# Side-chain edits to a minibinder against the spore protease YyaC

The target was the spore protease YyaC from Eubacteriaceae.

Target sequence: MYSIDSKDQRAISKFIYSFNDCFYNTITEKSENIVLLCIGTDRSTGDCLGPLVGHKLYNNPYNNKIHILGTLDDPIHAKNLENNIKRIEEEISNPFIIALDACLGKFNNIGYINLGPGPLKPGAGVNKPLPWVGDMYIKGIVNVGGFMEHRILQNTRLSLVMNLADIIAAGLHKHFQIISANLKPEDIAISYLEG

Starting minibinder: MIEEFLENAGEGSRLERYERFLDLLEERMGKEEAEKAINDAEVFLKLYKFLYAVVKSKSKGELDEEKVAKALDRIIEEFLESQ

Predicted starting complex, target first:
Amino acid sequence: MYSIDSKDQRAISKFIYSFNDCFYNTITEKSENIVLLCIGTDRSTGDCLGPLVGHKLYNNPYNNKIHILGTLDDPIHAKNLENNIKRIEEEISNPFIIALDACLGKFNNIGYINLGPGPLKPGAGVNKPLPWVGDMYIKGIVNVGGFMEHRILQNTRLSLVMNLADIIAAGLHKHFQIISANLKPEDIAISYLEG
Amino acid sequence: MIEEFLENAGEGSRLERYERFLDLLEERMGKEEAEKAINDAEVFLKLYKFLYAVVKSKSKGELDEEKVAKALDRIIEEFLESQ
């Protein structure tokens, strides 16, 4: 697991490194497509991280291996998540799913971005059980967890969520540019190090 | 500075290692150019592979400091010439 402080002046470059390192240690040769699954809605500031990132990225000319789901105009949320997971599995060959959602956490972790291998359990502030999703996860910690979570999400500072979204979108944009250019670490030789 | 970086290459968390690598890059090429290099897709992958290889070689006791310094300088020079 990688944990990035969004207040760090190097937050974007730390995110880029952390995401690429996790991605290359997690992805296998079986994966043919990459899906960014941005979970959330714009109905509260505490739940809009995913759609904000999707909104910042969806209009970029990435190659046809990259699929971005969940935007401000077409959000993926509790009511349609299961259907969208089924559509991904049915319509996209061998998807590598990057699940992105806001979460609540401890006070000292507000403004941190956590990422790692394995699935994400969606549903910060939602009382409905939702499926675990993703081969990798990205979580932005937007407020304290605990009592009255729906109210906490409504009172979350938009400026915090926008800063998290800017960092995540910048890092993912870089990664998707690498993929779109068909650049892979294994294809780049540093022969004078390895012999 | 690269000698100190190489002595400590295996120390700390992955993010702590990366932060020291960023310090080295900024020392060798300046803050603005290091930021541009990390944001260039091909250069980033070269720098990523470089760091990964250095840490791996250090853990094996097989690190050749002169070879490593030359490899880093080549990556930096190639980037600067492409500007």
């Amino acid at each position: 697991m990688y944990s990035i402080d969004s207040k760090d002046q190097r937050a974007i470059s730390k995110f880029i490194y952390s995401f690429n390192d996790c991605f290359y240690n997690t992805i296998t040769e079986k994966s043919e497509n990459i899906v960014l699954l941005c979970i959330g809605t714009d109905r509260s500031t505490g739940d809009c991280l995913g759609p904000l990132v999707g909104h910042k990225l969806y209009n970029n000319p990435y190659n046809n291996k990259i699929h971005i789901l969940g935007t401000l105009d077409d959000p993926i949320h509790a009511k349609n998540l299961e259907n969208n997971i089924k559509r991904i599995e049915e319509e996209i060959s061998n998807p590598f799913i990057i699940a992105l959602d806001a979460c609540l956490g401890k006070f000292n972790n507000i403004g941190y971005i956590n990422l790692g291998p394995g699935p994400l359990k969606p549903g910060a502030g939602v009382n409905k059980p939702l499926p675990w999703v993703g081969d990798m996860y990205i979580k932005g910690i937007v407020n304290v967890g605990g009592f009255m979570e729906h109210r906490i999400l409504q009172n979350t500072r938009l400026s915090l969520v926008m800063n998290l979204a800017d960092i995540i979108a910048a890092g993912l944009h870089k990664h998707f540019q690498i993929i779109s250019a068909n650049l892979k670490p294994e294809d780049i030789a540093i022969s004078y190090l390895e012999g | 500075m690269i000698e100190e970086f190489l002595e400590n290459a295996g120390e700390g968390s992955r993010l702590e290692r990366y932060e020291r690598f960023l310090d080295l890059l900024e020392e060798r090429m300046g803050k603005e150019e290091a930021e541009k290099a990390i944001n260039d897709a091909e250069v980033f992958l070269k720098l990523y592979k470089f760091l990964y290889a250095v840490v791996k070689s250090k853990s094996k006791g097989e690190l050749d400091e002169e070879k490593v310094a030359k490899a880093l300088d080549r990556i930096i020079e190639e980037f600067l010439e492409s500007q």

All structures and effects on binding described here were predicted by computation, and none was measured.

1. The first candidate, L51T with A71L, was computed to be about neutral, so the starting design was kept. In binder helix 4, L51 had rested against target Y17, a contact the smaller, polar threonine did not hold. In helix 5, leucine at 71 added target I190 to the alanine's contacts with Y192 and L193. Gains and losses, including some elsewhere, may have cancelled.

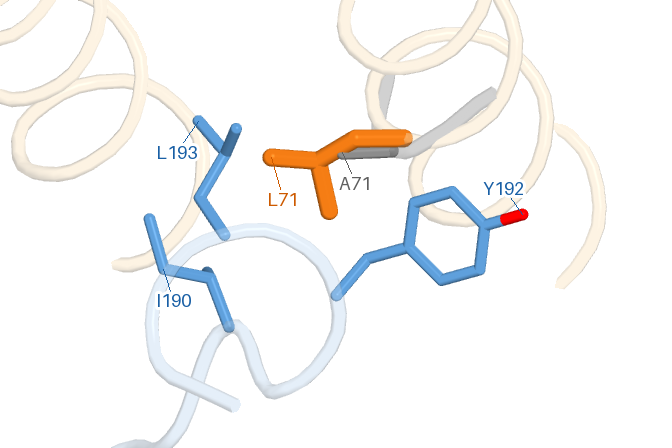
A71L beside target I190, Y192 and L193, with the old side chain in gray, the new one in orange and target residues in blue. Here and below, any dashes link polar atoms that lie close in one sampled model; only those that persist from model to model count as bonds in the text.

2. R14P with A41S was computed to be favorable, and this candidate became the best design so far. In helix 2, proline still lay against target Y2 but gave up the arginine's hydrogen bond to it and the salt bridge with target D21. In helix 4, serine settled against target I178, which alanine had only grazed. That closer fit or a stiffer backbone at 14 may have contributed, though the edits were not tested apart.

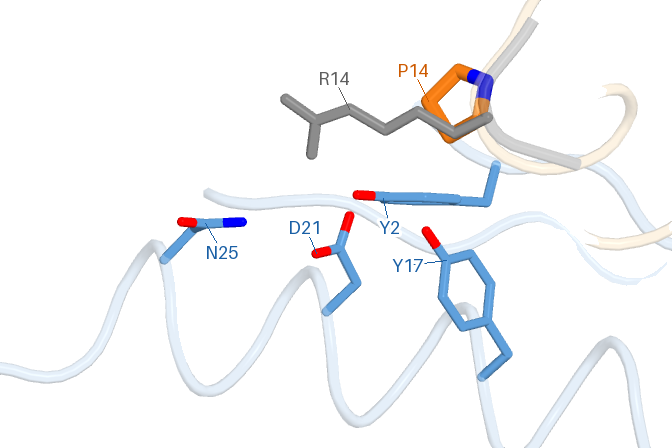
R14P with target Y2, Y17, D21 and N25.

3. E42K and L45F, both in helix 4, were expected to hurt greatly and were dropped. Lysine at 42 gained contact with target L183, but phenylalanine at 45 exchanged the leucine's contacts with target L183 and I188 for one with Y24. A rigid ring may fit this largely nonpolar patch less well than leucine.

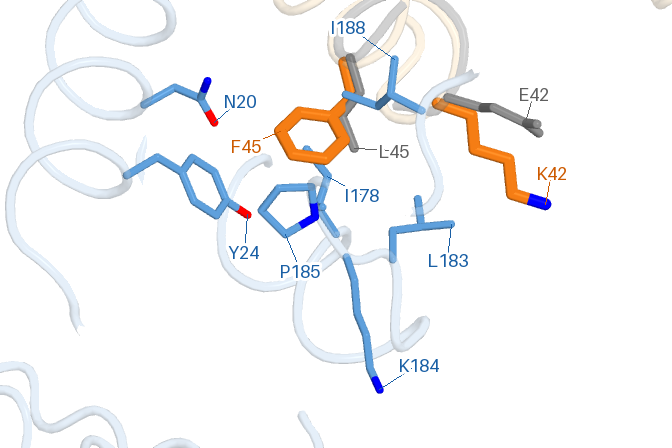
L45F and E42K with target Y24, L183, K184, P185 and I188.

4. Pairing L15F with R74M was computed to be strongly unfavorable. Binder L15, in helix 2, had lain against target Y2 and K14, while R74, in helix 5, had no stable partner on the target. The candidate could not be placed reliably, so crowding by the larger ring at 15 remained only a possible explanation.

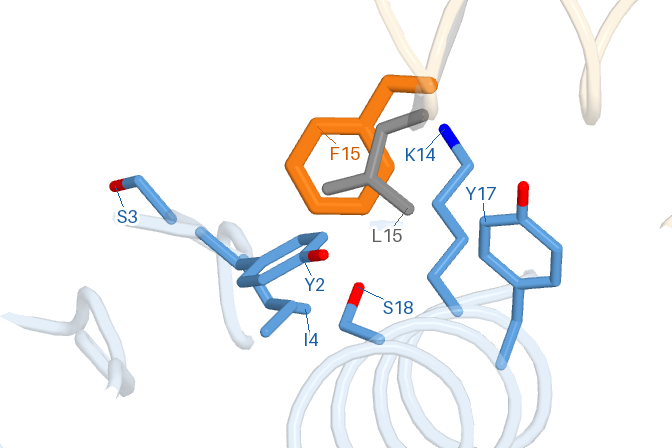
L15F with target Y2, K14 and Y17.

5. A large loss was also expected from E19K with L22I, both in helix 2. Binder E19 had formed salt bridges with target R10 and K14, and L22 had leaned on R10. No dependable model of the complex emerged. Lysine presumably turned attraction into repulsion, although the branched isoleucine may have added to the cost.

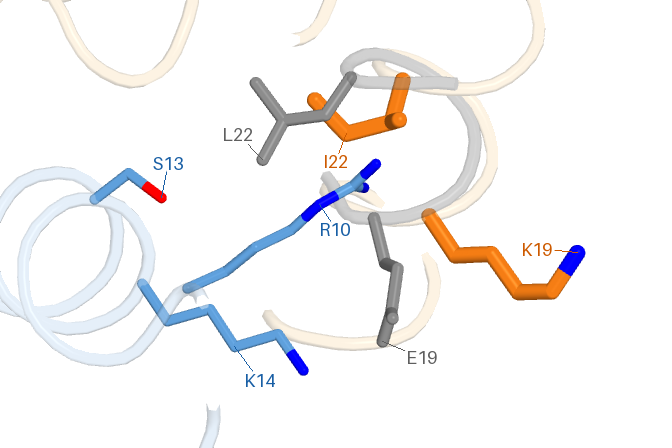
E19K and L22I with target R10, S13 and K14.

6. E19D with E42I was expected to help, and both edits joined P14 and S41 in the best design so far. The shorter aspartate kept the salt bridges with target R10 and K14, added a backbone hydrogen bond with R10, and no longer sat close to the like charge of target D8. At 42, isoleucine packed against target L183, which glutamate had hardly reached. Either change could account for the gain.

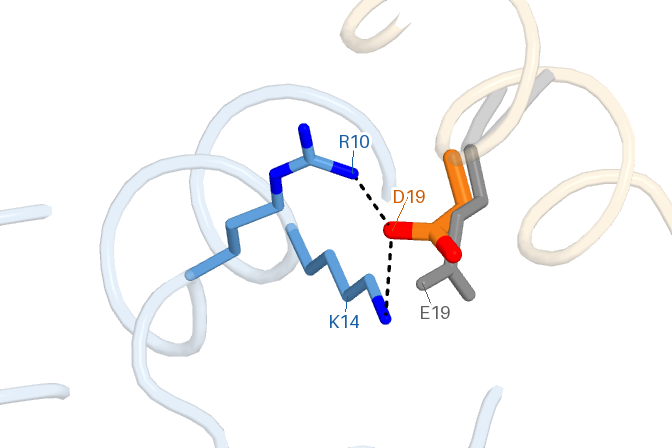
E19D with target R10 and K14.

7. The combination of E26L and K49M was computed to be highly unfavorable, leaving the binder's placement uncertain. Binder E26, in helix 2, had formed a salt bridge with target R10. Binder K49, in helix 4, had hydrogen-bonded to the backbone of target P185 and I188 while lying against them and I190. Neither nonpolar replacement could supply those polar interactions, a likely reason for the loss.

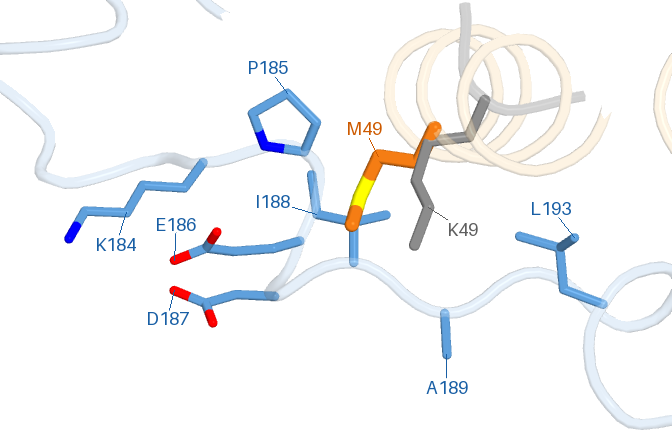
K49M near target P185 and I188, with the variant superimposed on the earlier design's pose.

8. Y18W with A53I was expected to hurt badly. In helix 2, tryptophan retained the tyrosine's contacts with target K14 and Y17 but lost both its packing and its hydrogen bond with S13. In helix 4, isoleucine at 53 touched target L193, just as alanine had. The added bulk thus brought neither position a new partner and may have disturbed the fit near target S13.

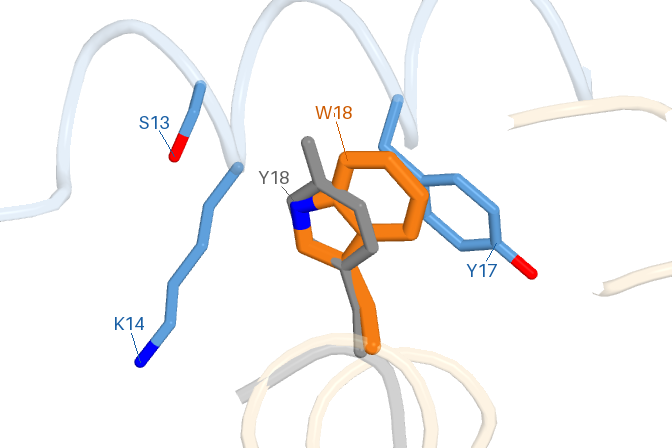
Y18W with target S13, K14 and Y17.

9. S41T and A53L together were computed to make little difference and were not carried forward. Threonine stayed against target I178 and added a hydrogen bond to K174, while leucine reached beyond target L193 to I190 and E194. Binder F44 meanwhile gained target I178 but lost Y17. A broader set of contacts did not translate into better predicted binding.

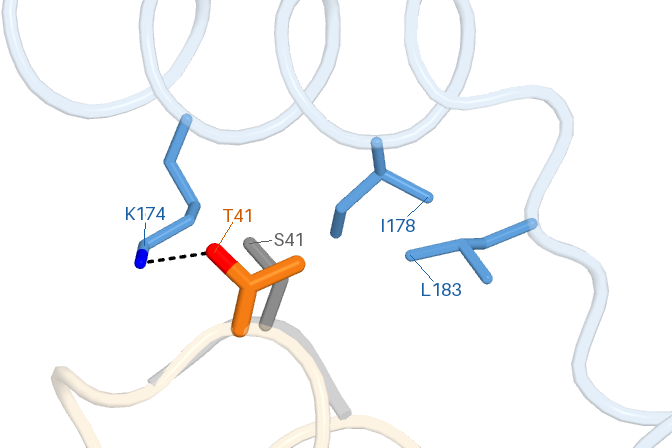
S41T with target K174, I178 and L183.

10. Y18S with F44V was computed to be very unfavorable, and no reliable binding position was found. Binder Y18 had covered target S13, K14 and Y17, and F44, in helix 4, had covered target I16, Y17 and N20. Replacing both rings with small side chains probably left much of this target helix uncovered.

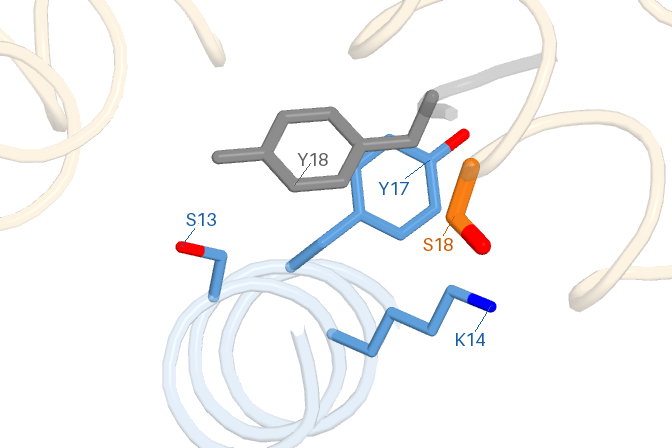
Y18S with target S13, K14 and Y17.

11. Y18E with K67N was likewise expected to hurt severely, with no trustworthy arrangement of the complex. Glutamate could in principle pair with target K14, but it lacked the tyrosine's broad ring. In helix 5, asparagine shortened a side chain that had lain against target Y192. Lost packing at either site could have been responsible.

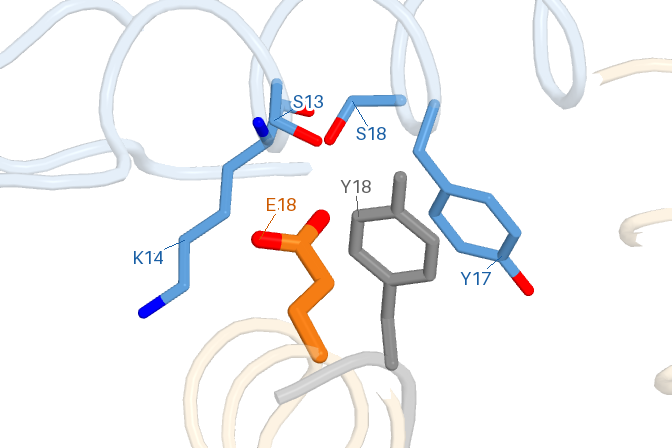
Y18E near target S13, K14 and Y17, with the variant superimposed on the earlier design's pose.

12. For K46F with E62L, the computed effect was strongly unfavorable. The binder shifted, and position 46 in helix 4 moved from target I188 and I190 to N20, Y24 and P185. Binder D19, S41 and F44 lost their packing against target K14, I178 and I16, respectively. Loop position 62 had no lasting target contact before or after, which made the new ring the likelier cause.

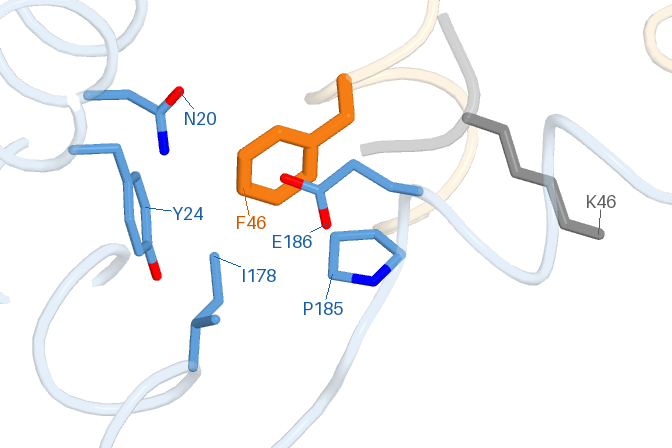
K46F with target N20, Y24 and P185, with the old binder superimposed on the new pose.

13. N39D with S41P was expected neither to help nor to hurt appreciably, and the best design so far was retained. In helix 3, aspartate kept the asparagine's backbone hydrogen bond with target K174 and added a salt bridge to it. Proline at 41 only brushed target I178, which binder F44 now contacted. The new charge pair may have been worth little, or been offset by the looser fit at 41.

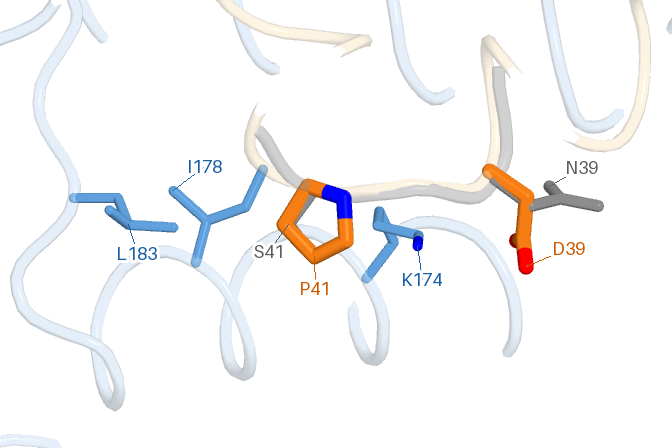
S41P and N39D with target K174, I178 and L183.

14. E26F with K67L was computed to be sharply unfavorable, and the complex could not be modelled with confidence. Phenylalanine removed the charge that had paired with target R10, and leucine replaced the lysine lying against target Y192. As in candidate 7, losing the acid at 26 accompanied a large predicted loss, though again alongside another edit.

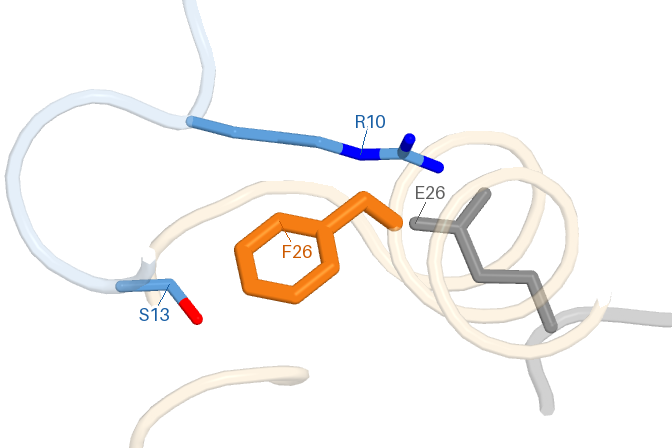
E26F near target R10 and S13, with the variant superimposed on the earlier design's pose.

15. Y18W, now with I42T, was expected to hurt, though less than in candidate 8. This time tryptophan hydrogen-bonded to the backbone of target S13, but again it did not pack against that residue. Threonine at 42 barely reached target L183, giving up the isoleucine's nonpolar contact. A poorer fit at either position could explain the decline.

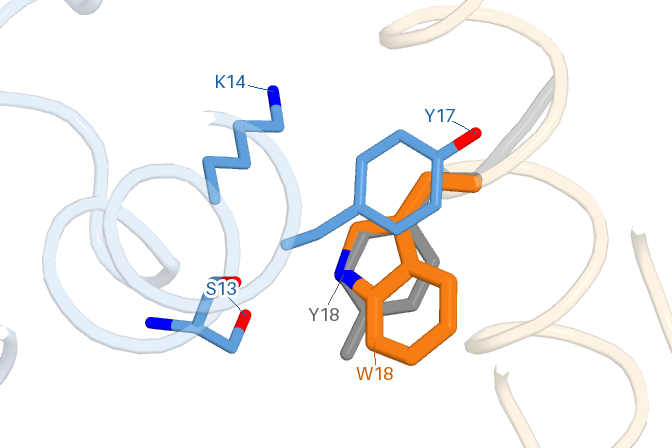
Y18W with target S13, K14 and Y17.

16. Y18E with F44L was computed to be heavily unfavorable, and the binder again had no reliable placement. Leucine kept position 44 nonpolar, but both rings that had met target Y17 were gone. As in candidate 10, the result suggested a need for aromatic coverage of this helix without showing which ring mattered more.

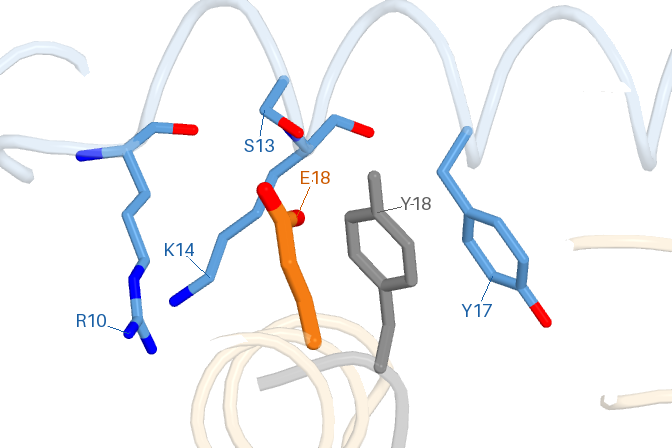
Y18E near target R10, S13, K14 and Y17, with the variant superimposed on the earlier design's pose.

The best design overall was candidate 6, which carried R14P, E19D, A41S and E42I. It was predicted to bind better than the starting design, and its interface was modelled with confidence.

Final minibinder: MIEEFLENAGEGSPLERYDRFLDLLEERMGKEEAEKAINDSIVFLKLYKFLYAVVKSKSKGELDEEKVAKALDRIIEEFLESQ

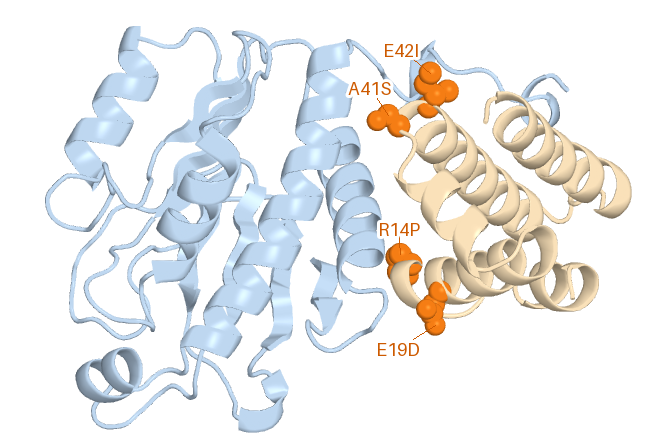
The final complex, with the target in pale blue, the binder in pale orange and the side chains that differ from the start as orange spheres.

Because every candidate changed two residues, the preferences at single positions remained inferences. The predictions favored acidic side chains facing target R10 and K14, supplied by binder D19, D23 and E26. Along the target helix from S13 to D21, they favored aromatic cover, with tyrosine at binder 18 and phenylalanine at 44, accompanied by the unedited Y48 and its hydrogen bond to target D21. Against target L183, P185 and I188, they favored aliphatic side chains, isoleucine at 42 and leucine at 45, together with a lysine at 49 able to hydrogen-bond to the target backbone. Proline at 14 and serine at 41 were favorable as a pair, although position 41 also tolerated threonine and proline in the combinations tried.

The changes to avoid, on these predictions, were removing or reversing the negative charge near target R10, replacing binder Y18, shrinking F44, and introducing rings at binder 15, 45 or 46. Both candidates that replaced binder K67, beside target Y192, were also strongly unfavorable. Extra contacts with target K174 or I190 brought no net predicted gain, so preserving charge pairing and a close fit appeared to matter more than enlarging the interface.